Nanobody substitutions against a Bacteroidota thioredoxin-like protein

The surface in question is a helix and its neighbouring loops on a thioredoxin-like fold domain-containing protein from Bacteroidota. The binder is a 120-residue nanobody, numbered sequentially rather than by an antibody scheme. All structures and binding effects here are computed, not measured.

Target: MEILALSSGCSVCRATAMLIEKVAAQLDPSIKVRMVEDIQEILQYGPRSLPAVVIDGKLCQLPKANVENVRAMIEAHRAQ

Starting binder: QVQLQESGGGLVQAGGSLRLSCAASGSDVSELSVGWYRQAPGKEREFVAGIDSGSGPNYADSVKGRFTISRDNDTVYLQMNSLKPEDTAVYYCAALSYDKFEDGLAIMYWGQGTQVTVSS

Predicted starting complex, target first:
């Protein structure tokens, strides 16, 4: 599993990426997390806003960046 | 707040050309990162081309060599050559911009779309 944190480079985006990395490591250390700041790569996904999250190439919903929501997002993807 | 308006769509025969325009207006329209997307009936919207002030253009594989994205101040163009019936879709431009009212969050602003119909 690879999780992309789509980021404009702002402090909110960086905090969101750090939160995702911490939660992913607690759930499964093999989960790869990468922050994406390259605009050309971000445009390919067409997010509604930043920060945004992509798991295994698919845009995911993360309504509020907290531990419970990040865990639920990852677990929902793994259940597929 | 950014507003986008597409123009230049229409009906064209296969092998023909069209040039789409995306005009941006608002207080912070310079230096926007802009993408073109399209949505055919019954399909998901897909990326077509993108342009950024710091990088060269990027294209979806399905249009590479036929479409050219370019920029002139606050207007972004999509030159579409060698059009195929498969290119029939509503074409949208979208720009990524920061909304300072939203605590520094970046927001994607979308145009209303322009219809392109390619007949065989």
């Amino acid at each position: 599993m690879e999780i992309l944190a789509l980021s404009s480079g702002c402090s909110v985006c960086r905090a969101t990426a750090m939160l995702i990395e911490k939660v992913a490591a607690q759930l499964d250390p093999s989960i790869k997390v990468r922050m994406v700041e390259d605009i050309q790569e971000i445009l390919q996904y067409g997010p509604r806003s930043l920060p945004a999250v992509v798991i295994d190439g698919k845009l995911c919903q993360l309504p509020k960046a907290n531990v419970e929501n990040v865990r639920a997002m990852i677990e929902a993807h793994r259940a597929q | 707040q950014v507003q986008l308006q597409e123009s230049g769509g229409g009906l064209v025969q296969a092998g023909g050309s069209l040039r789409l325009s995306c005009a941006a207006s608002g207080s912070d329209v310079s230096e926007l990162s802009v993408g073109w997307y399209r949505q055919a009936p019954g399909k998901e919207r897909e990326f077509v081309a993108g342009i950024d002030s710091g990088s060269g253009p990027n294209y979806a594989d399905s249009v590479k060599g036929r479409f050219t994205i370019s920029r002139d101040n606050d207007t972004v163009y999509l030159q579409m050559n060698s059009l195929k019936p498969e290119d029939t879709a509503v074409y949208y431009c979208a720009a990524l911009s920061y909304d300072k009212f939203e605590d520094g969050l970046a927001i994607m602003y979308w145009g209303q779309g322009t219809q392109v119909t390619v007949s065989s």

Substitutions always refer to the binder, and each trial is made on the incumbent, the best design so far.

Trial 1. G35F+A106Y puts aromatic rings into CDR1 and CDR3. The starting binder has no reliable placement, so its contacts are unknown. The variant is predicted to be affinity-lowering. It also fails to dock convincingly, leaving no contacts to explain the drop.

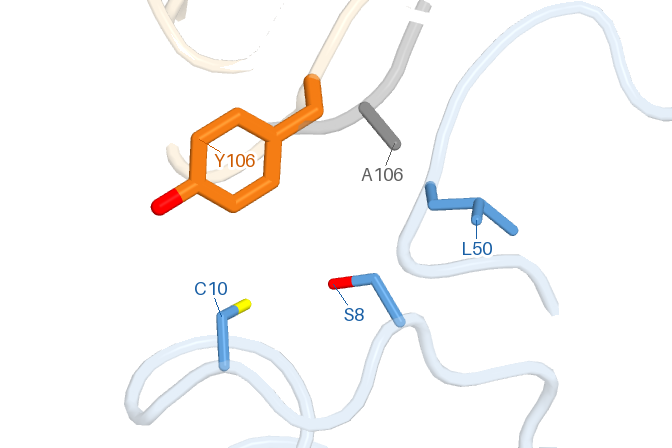
A106Y near target S8, C10 and L50, with the old side chain gray, the new one orange and target residues blue. The close-ups each come from a single predicted structure, whose polar contacts are dashed; a bond that most other predictions lack is treated as absent in the text.

Trial 2. S33G+D52L removes a CDR1 hydroxyl and a CDR2 charge, neither with known partners. The modelled complex appears less stable than the incumbent. Its geometry remains uncertain, as does the cause.

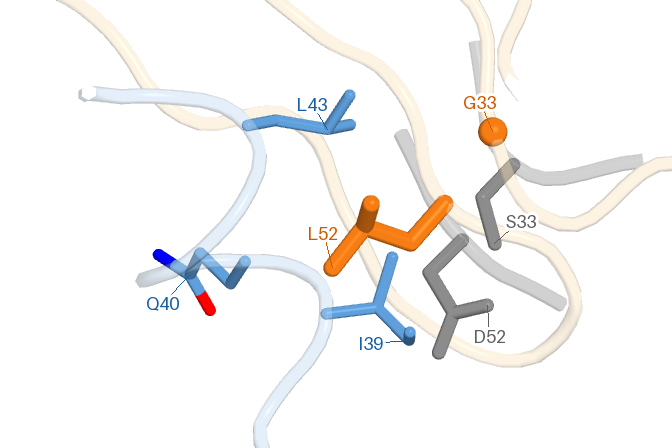
S33G+D52L with target I39, Q40 and L43.

Trial 3. G50E+Y98W adds an acid to CDR2 and enlarges a CDR3 ring, again at unplaced positions. The pair lowers predicted affinity. No trustworthy interface emerges.

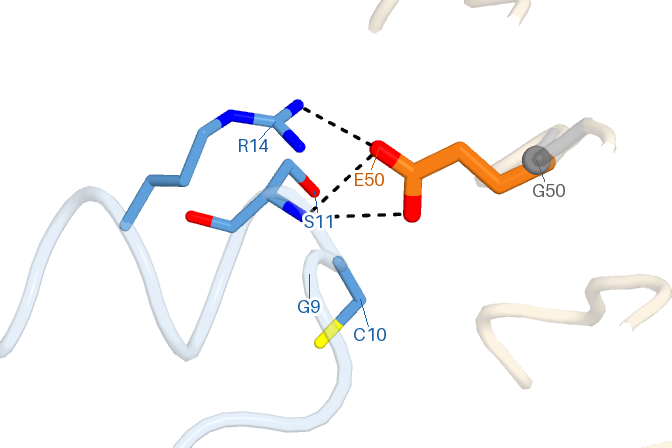
G50E with target G9, C10, S11 and R14, the old binder superposed on the new pose.

Trial 4. G50R+N58I+G104P+L105V alters CDR2 and CDR3 of the same starting binder, replacing two flexible glycines. In short, the prediction is worse binding. The binder still has no settled orientation to interpret.

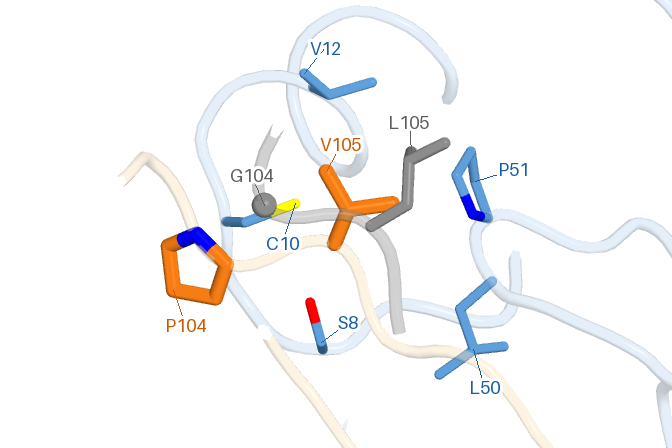
G104P+L105V with target V12, L50 and P51.

Trial 5. A106T+M108F places a β-branched residue and an aromatic one at CDR3 positions without assigned contacts. Binding is expected to get stronger, and this becomes the incumbent. Binder T106 and F108 make main-chain hydrogen bonds to the backbone of target L50 and R48, respectively. The threonine also rests against target L50, and the phenylalanine against I42, P47 and R48. Threonine may favor this strand-like pairing while the ring anchors it, but their contributions cannot be separated.

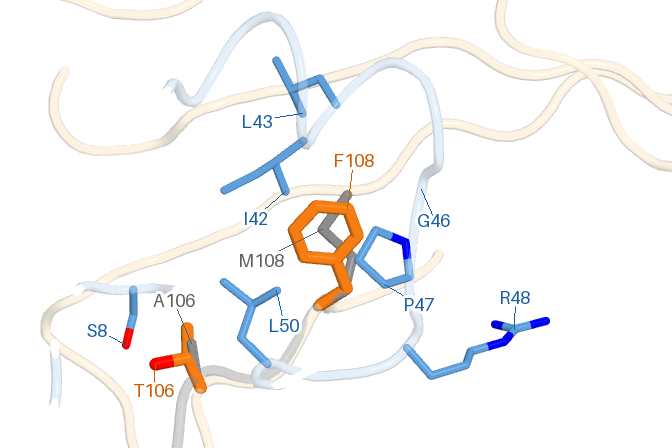
A106T+M108F with target I42, P47, R48 and L50.

Trial 6. P57T+G104Y+L105P+I107P changes two positions without steady contacts, 57 and 104, along with L105, which lies against target S49, and I107, which grazes target R48 and S49. The variant is computed to be affinity-enhancing and is carried forward. Binder Y104 now covers target V12 and P51, T57 brushes target Q40, and both prolines keep their predecessors' contacts. Binder L96 gains target I39, while T106 loses its packing against target L50. The tyrosine plausibly buries more nonpolar surface, and the prolines may stiffen the loop.

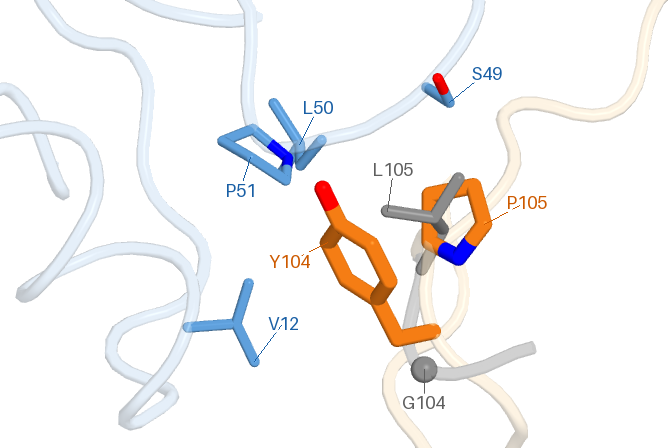
G104Y+L105P with target V12, S49, L50 and P51.

Trial 7. V34N+I51M+T57D+P105N replaces three residues skimming the target's Q40/L43 patch and the proline against target S49. The modelled complex appears far less stable than the incumbent. It no longer docks reliably. Perhaps asparagine disturbs the normally inward-facing position 34, or CDR3 loosens without its proline.

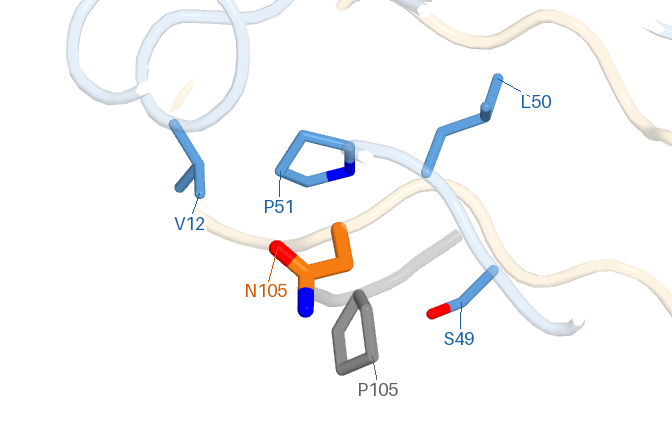
P105N with target V12, S49, L50 and P51.

Trial 8. Y98F+F108A takes the hydroxyl from a ring touching target S8 and removes the ring against target I42, P47 and R48. This lowers predicted affinity. Binder F98 now meets target I39. A108 keeps the backbone bond and packing with target R48 but reaches neither I42 nor P47, suggesting that backbone pairing cannot stand in for nonpolar burial.

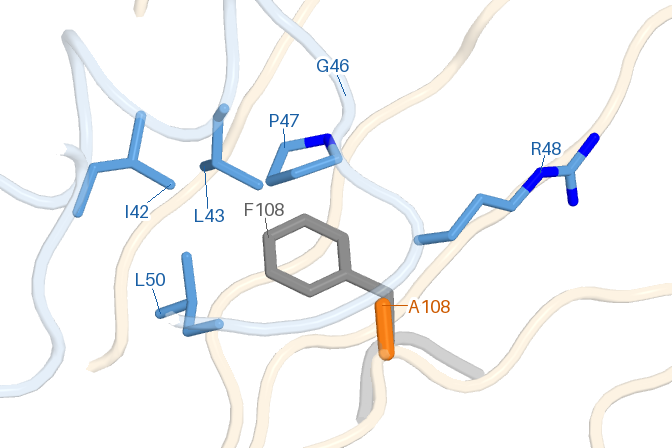
F108A with target I42, P47 and R48.

Trial 9. T106I+P107Y changes the residue backbone-bonded to target L50 and the proline grazing target R48 and S49. The prediction comes to little or no change in binding, so the incumbent stays. Binder I106 retains the bond, and Y107 leans on target S49. A main-chain bond needs no side-chain hydroxyl, which may explain the tolerance for another β-branched residue.

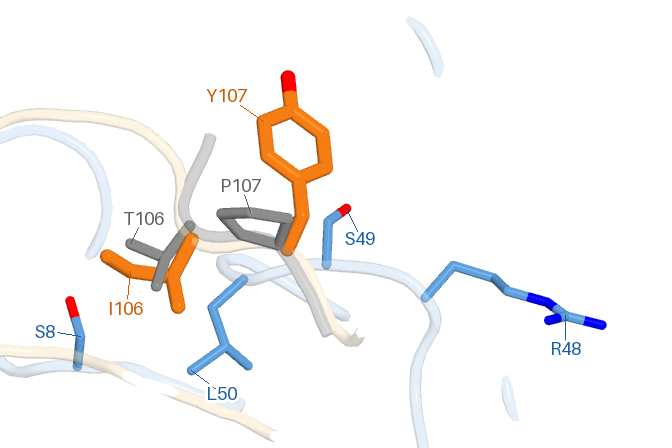
T106I+P107Y with target R48, S49 and L50.

Trial 10. In S33D+I51F+Y98W+Y104H, the outgoing residues respectively touch target I39, brush Q40 and L43, meet S8, and cover V12 and P51. Binding is expected to get much weaker. The variant has no dependable placement. An acid beside target I39 and a more polar ring over V12 are both suspects, though neither is isolated.

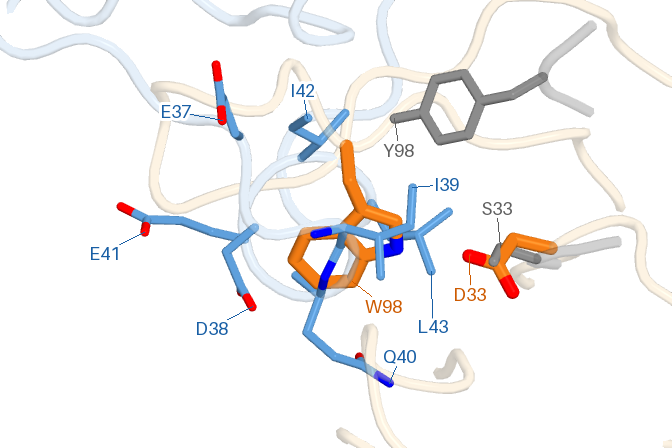
S33D+Y98W with target I39, Q40 and L43, the variant superposed on the earlier pose.

Trial 11. D52G+Y104W+P105D+F108L replaces the aspartate that touches target I39 and hydrogen-bonds to Q40, plus CDR3 residues against target V12 and P51, S49, and I42, P47 and R48. The variant is predicted to be strongly affinity-lowering. Its docking becomes uncertain, possibly because several anchors change at once.

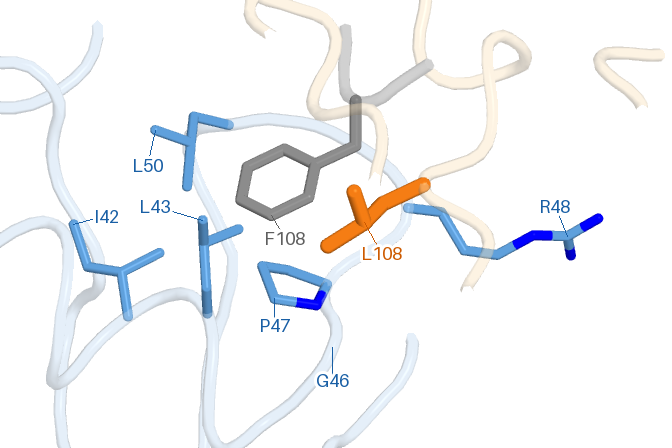
F108L with target I42, P47 and R48.

Trial 12. Y98E+E102T exchanges the tyrosine against target S8 and a glutamate with no steady partner. The modelled complex appears more stable than the incumbent and replaces it. Binder E98 only grazes target I39, and T102 makes no lasting contact. However, binder F101 now settles against target S8 and I39, while binder S33 and L96 lose their packing on that isoleucine. The benefit therefore looks indirect, perhaps a CDR3 rearrangement that lets F101 in.

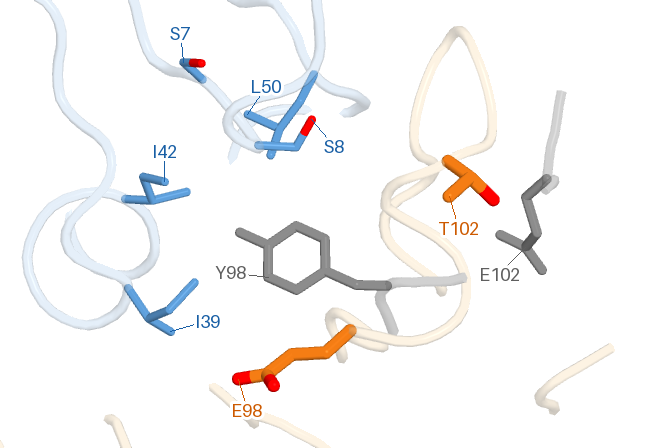
Y98E+E102T with target S8, I39 and L50.

Trial 13. S33A+L96V trims a serine skimming target I39 and L43 and a leucine now lying against target L50. The pair raises predicted affinity and is kept. Both new side chains fit against target I39. Binder F101 and T106 gain packing on target L50, and framework Y37 on target L43, although P105 eases off target S49. Small nonpolar groups probably suit the isoleucine and leave their neighbours room to close in.

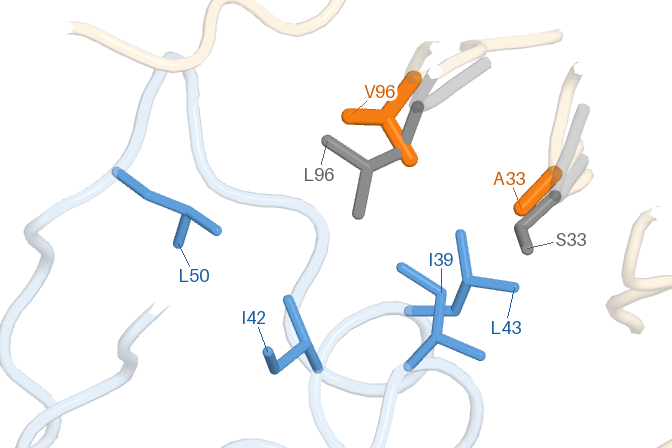
S33A+L96V with target I39, L43 and L50.

Trial 14. G56R+V96G+Y104A+P107A changes a glycine whose backbone bonds to target Q40, the valine on target I39, the tyrosine now spanning target C10, V12 and P51, and the proline grazing target R48 and S49. The short answer is far worse predicted binding. No credible pose remains, and stripping side chains from two nonpolar patches is a plausible cause.

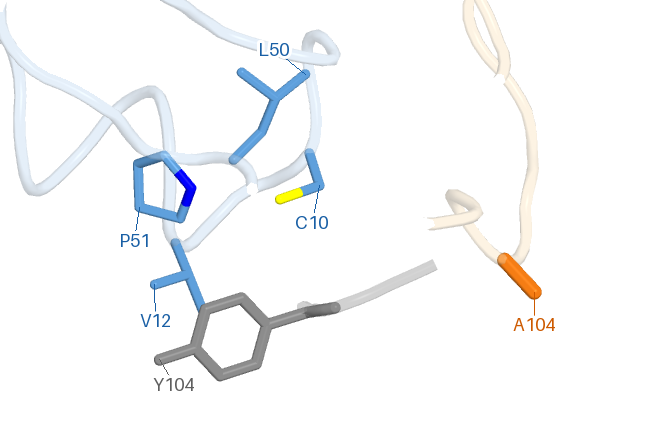
Y104A with target C10, V12 and P51, the variant superposed on the earlier pose.

Trial 15. T102N+Y104I+P107S+F108Y alters light contacts at 102 (target S8, C10) and 107 (target R48, S49), the tyrosine over target C10, V12 and P51, and the ring against target I42, P47, R48 and L50. Binding is expected to weaken greatly. Binder N102 and S107 lack steady partners, and I104 merely brushes target C10. Y108 keeps target P47 and R48 but loses I42, L50 and the backbone bond. Its hydroxyl may fit poorly in this nonpolar site, while isoleucine probably lacks the reach needed at 104.

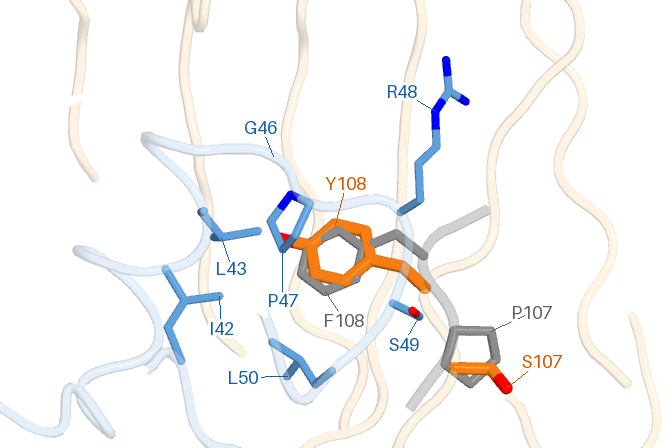
P107S+F108Y with target I42, P47, R48 and L50.

Trial 16. N58T+T102S+P107E+F108M replaces an asparagine skimming target Q40 and Q44, the same light contacts at 102 and 107, and the same phenylalanine. The variant is computed to be strongly affinity-lowering. Binder T58 hydrogen-bonds to target Q40, E98 gains target I39, S102 grazes target C10 and S11, and E107 has no steady partner. M108 keeps only its packing on target P47 and R48, and binder F101 loses target S8, I39 and L50. The new hydrogen bond apparently cannot repay the lost packing and backbone bond.

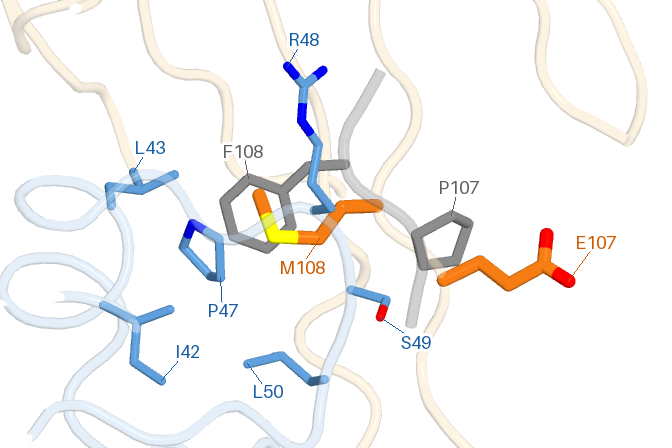
P107E+F108M with target I42, P47, R48 and L50.

The best design overall comes from trial 13 and carries S33A+P57T+L96V+Y98E+E102T+G104Y+L105P+A106T+I107P+M108F. It is predicted to bind far better than the start, with moderate confidence in its interface.

Final binder: QVQLQESGGGLVQAGGSLRLSCAASGSDVSELAVGWYRQAPGKEREFVAGIDSGSGTNYADSVKGRFTISRDNDTVYLQMNSLKPEDTAVYYCAAVSEDKFTDYPTPFYWGQGTQVTVSS

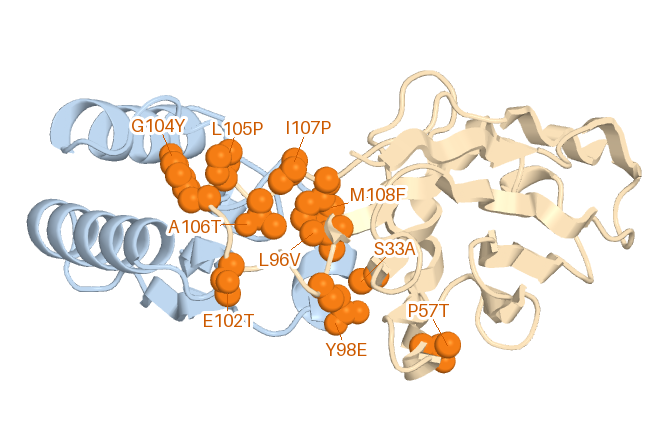
The final complex, with the target pale blue, the binder pale orange and side chains that differ from the start as orange spheres.

The predictions favor a CDR3 that pairs its backbone with target R48 and L50 and surrounds that pairing with aromatic rings: binder F108 on target I42 and P47, F101 on target S8, I39 and L50, and Y104 on target C10, V12 and P51. Binder position 106 accepts threonine or isoleucine, and 107 proline or tyrosine. Small nonpolar residues at 33 and 96 suit target I39, while binder D52 and the G56 backbone hydrogen-bond to target Q40.

The framework completes the modelled interface. Binder Y37 and F47 cover target L43, W110 lies against target G46 and R48, and E44 forms a salt bridge with target K58. Binder R45 bonds to the target's G46 backbone, though it sits near the like charge of target R48.

The predictions argue against replacing binder F108 or Y104, even with related side chains, and against polar replacements for P105 or an acid at 33. Since every trial combines substitutions, these single-position preferences remain inferences.